# Varying the interface of a minibinder against a SpoIIAA-like protein

The target is a SpoIIAA-like protein.

Target sequence: MKPITVDGGKGTVDISAEGVLLLVWNPETVLAADDVHAAISKINEVADGVEYPMLIDITHTRAVTRQAKSAFSTKCAASRIALLGSNPVNRVIANFAMARRTLPCPTRFFASRDEAMAWLLEARRPVA

Starting binder sequence: NDNFSPEEEEEKFEEYKKIARELSKIYGIEYQDLYDSGEEAKRKGMLQRLLDKLKEVLEDYRQ

Here is the predicted structure of the unmutated complex.
Amino acid sequence: MKPITVDGGKGTVDISAEGVLLLVWNPETVLAADDVHAAISKINEVADGVEYPMLIDITHTRAVTRQAKSAFSTKCAASRIALLGSNPVNRVIANFAMARRTLPCPTRFFASRDEAMAWLLEARRPVA
Amino acid sequence: NDNFSPEEEEEKFEEYKKIARELSKIYGIEYQDLYDSGEEAKRKGMLQRLLDKLKEVLEDYRQ
């Protein structure tokens, strides 16, 4: 599957072969509320009523506005969310930004993509 | 600066842990996640930067 561009062009959405929904933000991106809402809208479109474990790669984002932090609480088609960030300073700042919000699903922060994927895949539930 | 004395790094890490414990209680963040991030920041020469950011978070909360 080819990655699909989020409206506004700041990131992409894809579904991996393992069934993980991938949201990757472009380098040096400043995330505003509209960007998060556009990503959620694209995620819900791609998911088409199915819940997926999600990997959100924020490694290269430059900043997240206060309004974007509020948008993160919006319900979306996720069974679990792994936030991937290799920079420990940015990862901690994102953690505090998220801590004031009721999150729609289990959410954890990872420095390693392999560890994030392992956590996401252990949570897959049989539906039928 | 990749090469701090062990004593200087330990003092910074002790200060970091103190603030991280307080913020963990205030924000409900797992302390172990903050501890692990602090160790990674120490290895990468970013501990002072991370410590400064935690102080900013704490000051913002207290206003």

All structures and effects on binding here are a prediction model's presumably sensible guesses, not measurements.

## 1. L23Y/S37Y

The starting binder is the template, the design from which mutants are made and against which they are judged. Tyrosines replace its Leu23, which rests on target Phe96 from helix 1, and Ser37, which hydrogen-bonds to target Arg91 from helix 2. The mutant is expected to be a weaker binder and is dropped. It has no reliable placement on the target, perhaps because one or both rings lack room.

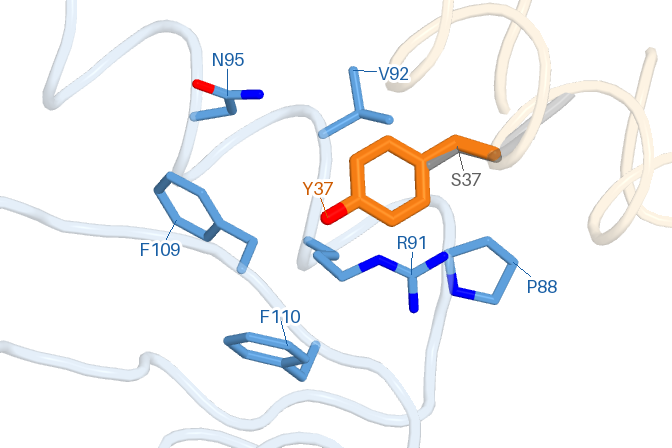
S37Y overlaid on the template's pose near target Pro88, Arg91 and Val92, with the old side chain gray, the new one orange and target residues blue. Only one of the repeated predictions is pictured each time, with dashes for its possible hydrogen bonds; the text follows the consensus of the predictions, so the two can differ.

## 2. M46S/L54I

In binder helix 3, Met46 covers target Pro88 and Val89, while Leu54 touches target Phe96. Changing them to serine and isoleucine is predicted to diminish binding, so the template stays. No convincing complex emerges. Serine probably gives up nonpolar contact, and isoleucine's branching may suit the helix less well.

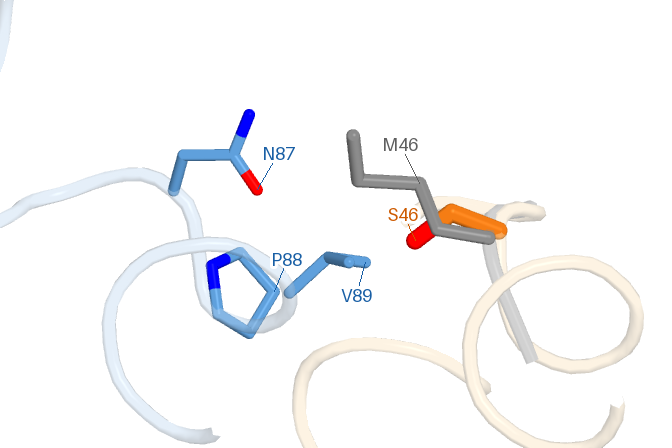
M46S overlaid on the template's pose beside target Asn87, Pro88 and Val89.

## 3. R49F

Phenylalanine replaces Arg49, a helix 3 residue that only grazes target Val89. Predicted binding is essentially unchanged, and arginine is retained. The ring does settle against Val89, but this apparently peripheral contact seems to add little.

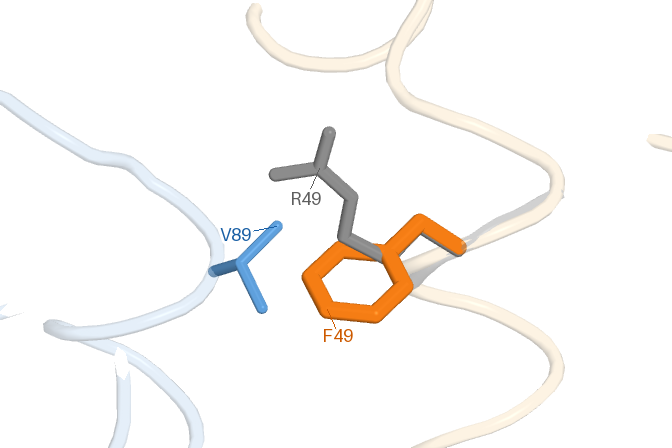
R49F beside target Val89, with the template overlaid on the mutant's pose.

## 4. E40Y/K53M

Binder Glu40, in helix 2, lies against target Pro88 and forms a salt bridge with Arg91; binder Lys53, in helix 3, touches target Ile93. With tyrosine and methionine in their places, a weaker binder is expected, and neither is kept. The bound arrangement is uncertain. Losing the charge pair or adding a bulky ring could be responsible, though methionine's share is unknown.

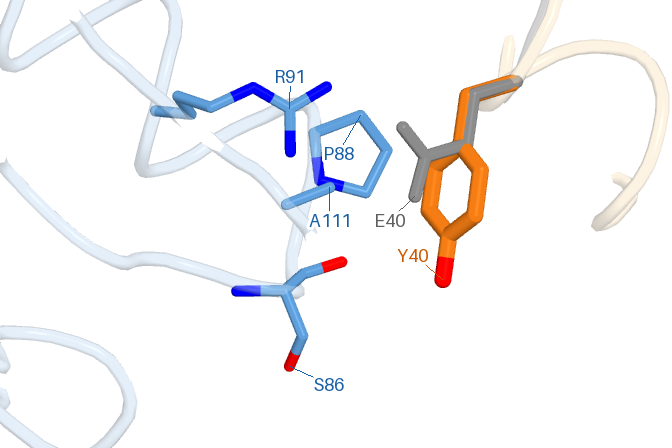
E40Y overlaid on the template's pose near target Ser86, Pro88 and Arg91.

## 5. S37A/E40D

This mutant shortens Ser37 and Glu40, the binder's polar partners for target Arg91. Binding is predicted to stay about level, leaving the template in place. Asp40 preserves the salt bridge and the contact with target Pro88, while Ala37 merely brushes target Pro88, Arg91 and Val92. The serine's hydrogen bond thus looks dispensable, at least alongside aspartate.

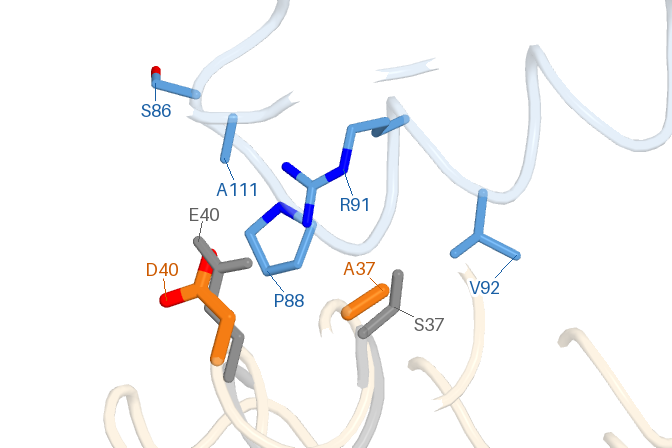
S37A/E40D near target Pro88, Arg91 and Val92.

## 6. L50R

Leu50, which sits against target Val89 and Val92 from helix 3, becomes arginine. The mutation is predicted to diminish binding and is discarded. The binder no longer finds a dependable position, plausibly because the valines offer nothing to compensate a buried charge.

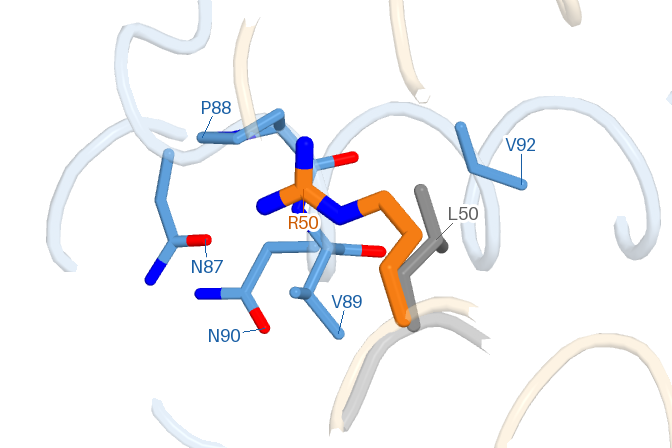
L50R overlaid on the template's pose near target Pro88, Val89 and Val92.

## 7. E40M/V57W

Methionine replaces Glu40, the partner of target Pro88 and Arg91, and tryptophan replaces Val57, which meets target Phe96 from helix 3. The result is expected to be a weaker binder, so the template stands. Its contacts cannot be assigned with confidence. Tryptophan may crowd Phe96, and methionine cannot form a salt bridge.

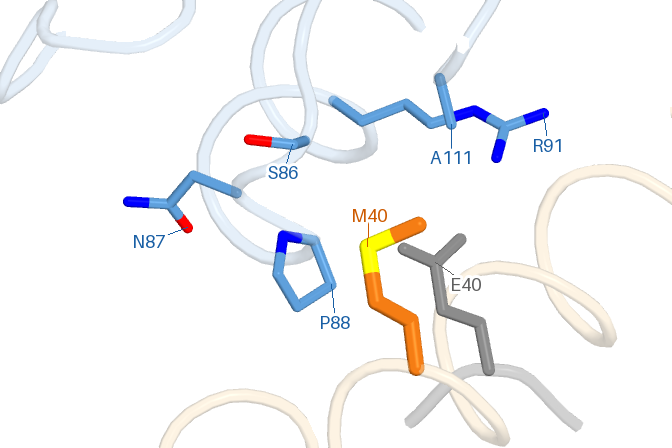
E40M near target Ser86, Pro88 and Arg91.

## 8. S37Y/K53Y

Here tyrosines replace Ser37, hydrogen-bonded to target Arg91, and Lys53, next to target Ile93. Together they are predicted to diminish binding and are set aside. No well-defined complex forms in the model. Both mutants containing Tyr37 fare poorly, hinting at limited space there, although neither tests it alone.

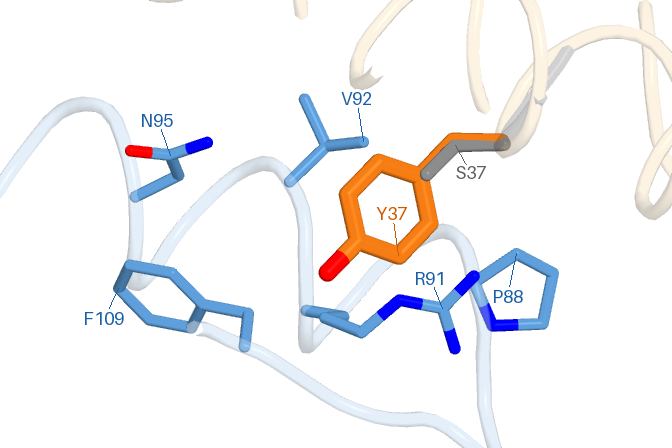
S37Y overlaid on the template's pose near target Arg91, Val92 and Asn95.

## 9. E30S/V57I

Glu30, a binder loop residue without steady target contact, becomes serine, and Val57, against target Phe96, becomes isoleucine. This mutant is expected to be a stronger binder and becomes the template. Ser30 likewise makes no lasting contact, while Ile57 stays on Phe96. Its extra carbon may cover the ring more fully, but the loop mutation could also contribute.

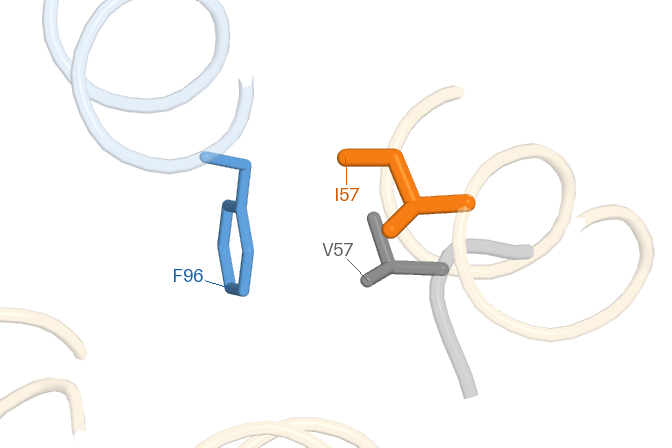
V57I beside target Phe96.

## 10. K53L

Leucine replaces Lys53, the helix 3 neighbor of target Ile93. The mutation is predicted to boost binding greatly and joins the template. Leu53 touches target Ala63 and Val92 as well as Ile93, suggesting that a compact, uncharged side chain suits this nonpolar patch.

Contacts also shift elsewhere. Binder Asp60 gains hydrogen bonds with target Arg66, binder Tyr27 trades target Ala99 and Arg100 for Lys69, and binder Leu23 leaves target Phe96. Some of the benefit may come from this resettling.

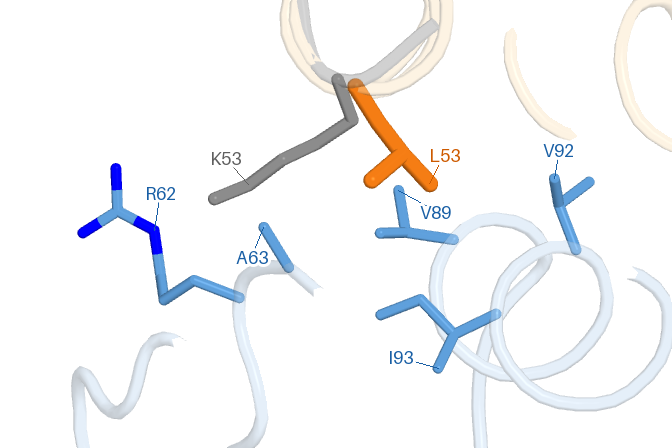
K53L near target Ala63, Val92 and Ile93, with the previous template overlaid on the mutant's pose.

## 11. G28D/D33S

Gly28, in the binder's loop, skims target Ala99 and Arg100, and Asp33, in helix 2, lightly touches target Asn95. Substituting aspartate and serine, respectively, is predicted to diminish binding, so neither is adopted. Asp28 has no stable partner, Ser33 still skims Asn95, and binder Ile29 gains contact with Ala99. These contacts do not explain the loss; the loop may need glycine's backbone freedom.

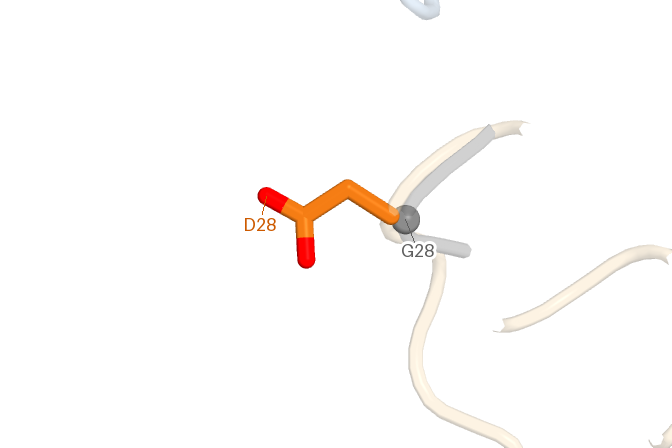
G28D with the template overlaid on the mutant's pose and no target residue near enough to draw.

## 12. G28W/L34W

Tryptophans replace Gly28, at the fringe of target Ala99 and Arg100, and Leu34, which meets target Val92 from helix 2. A much weaker binder is expected, and the template is unchanged. The mutant cannot be placed reliably. One large ring may strain the loop, or the other may overfill the space beside Val92.

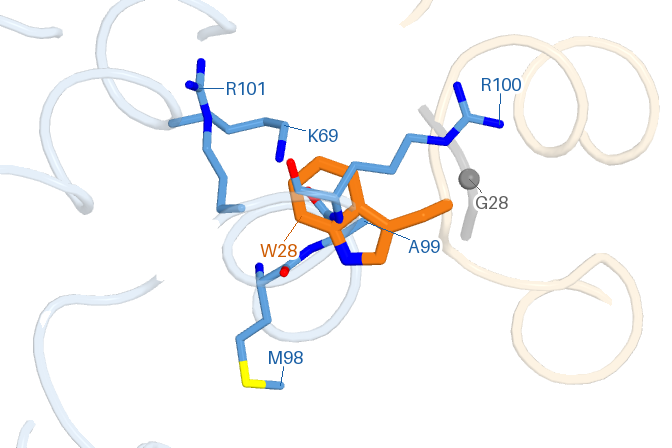
G28W overlaid on the template's pose near target Lys69, Ala99 and Arg100.

## 13. Q63Y

The binder's terminal Gln63, which just reaches target Arg66, becomes tyrosine. This is predicted to diminish binding, so glutamine stays. Tyr63 makes similarly faint contact with Arg66, leaving no clear structural explanation.

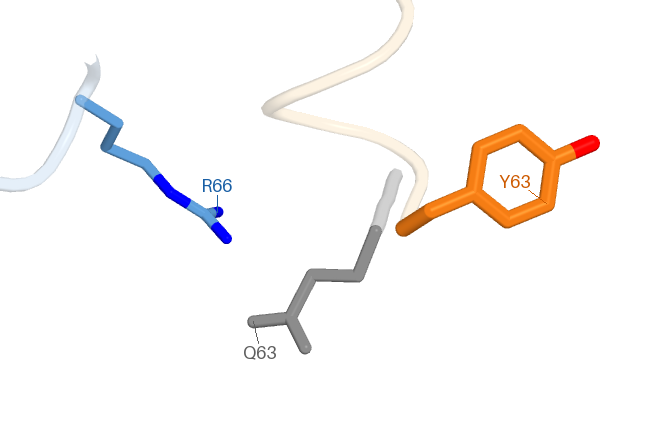
Q63Y beside target Arg66.

## 14. G28A/I57V

Alanine replaces Gly28, which grazes target Ala99 and Arg100, while Ile57, on target Phe96, returns to valine. The mutant is expected to be a weaker binder and is not kept. Ala28 has no steady contact, and Val57 remains on Phe96. Binder Leu23 and Leu54 regain Phe96 and binder Ile29 reaches Ala99, but the backbone of binder Asp60 loses its hydrogen bond to target Arg66. Either mutation might nudge the binder into a less favorable position despite the added contacts.

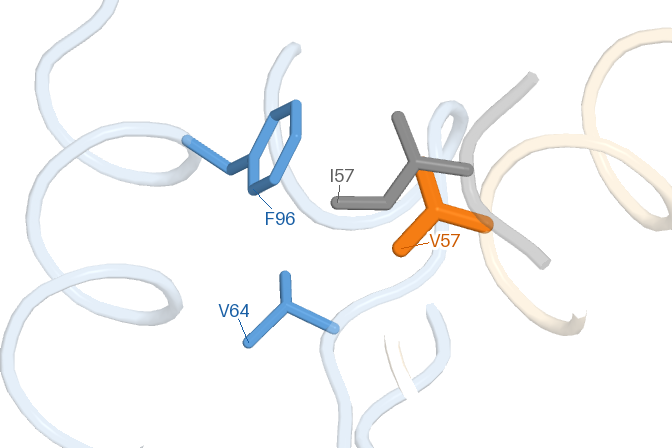
I57V near target Val64 and Phe96.

## 15. I57V/D60E

Valine again replaces Ile57 on target Phe96. Further along helix 3, glutamate replaces Asp60, which holds target Arg66 through hydrogen bonds, close packing and a salt bridge. The pair is predicted to diminish binding sharply and is rejected. Val57 keeps Phe96, and Glu60 still touches Arg66, but without the hydrogen bonds, and its salt bridge moves to target Lys69. Binder Tyr27 and Leu53 lose target Lys69 and Ala63, respectively, while binder Leu23 and Ile29 gain contacts around Phe96. The longer acid may disrupt the Arg66 network, though it is not tested alone.

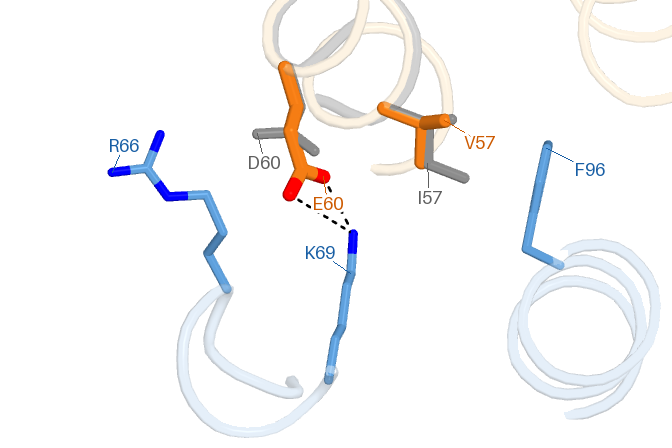
I57V/D60E near target Arg66, Lys69 and Phe96, with the template overlaid on the mutant's pose.

## 16. K44R/E56S

Lys44, in helix 2, brushes target Ser86 and Pro88, and Glu56, in helix 3, skims target Ala63. Exchanging them for arginine and serine is predicted to boost binding, and both are kept. Arg44 hydrogen-bonds to the backbone of target Ser86 and lies along Asn87 and Pro88, whereas Ser56 remains marginal. Arginine's broad, hydrogen-donating tip offers a likely reason, although removing glutamate may also matter.

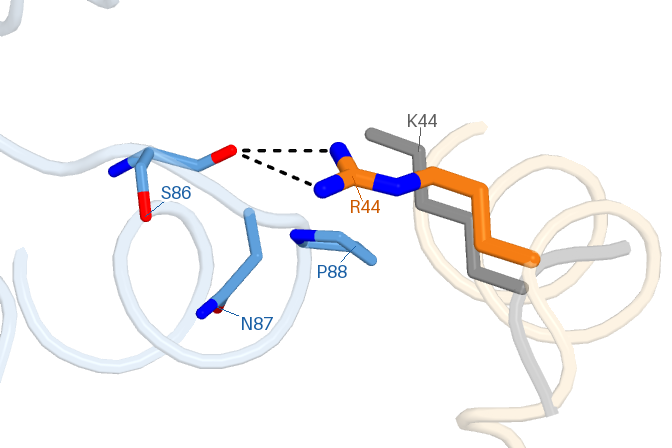
K44R beside target Ser86, Asn87 and Pro88.

## What the target wants from a binder

The best design overall carries E30S/K44R/K53L/E56S/V57I. It is expected to be a much stronger binder than the start, and its interface is modelled with confidence.

Final binder sequence: NDNFSPEEEEEKFEEYKKIARELSKIYGISYQDLYDSGEEAKRRGMLQRLLDLLKSILEDYRQ

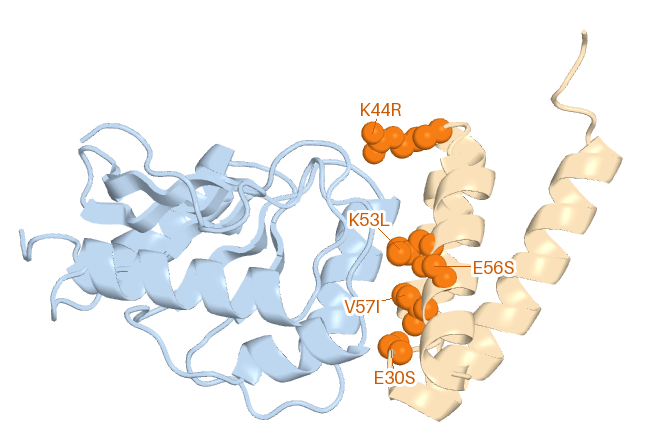
The final complex, with the target pale blue, the binder pale orange and side chains that differ from the start as orange spheres.

The predictions favor medium-sized nonpolar side chains along the target helix running from Pro88 to Phe96. Binder Ala41 and Met46 cover Pro88, binder Leu34, Leu50 and Leu53 gather around Val92, and binder Ile29 and Ile57 join the ring of Tyr27 around Phe96. Leucine at position 53 has the clearest individual support.

At the edges, they favor polar groups of the appropriate reach: binder Arg44 for the backbone of target Ser86, and binder Asp60 for target Arg66. The backbones of binder Lys25 and Ile26 also hydrogen-bond to target Arg100.

The predictions argue against arginine at binder position 50 and tyrosine at 63. More tentatively, since these mutations come in pairs, they disfavor large rings at 23, 34, 37, 53 and 57, shrinking Met46, lengthening Asp60, removing the acid at 40 and replacing Gly28.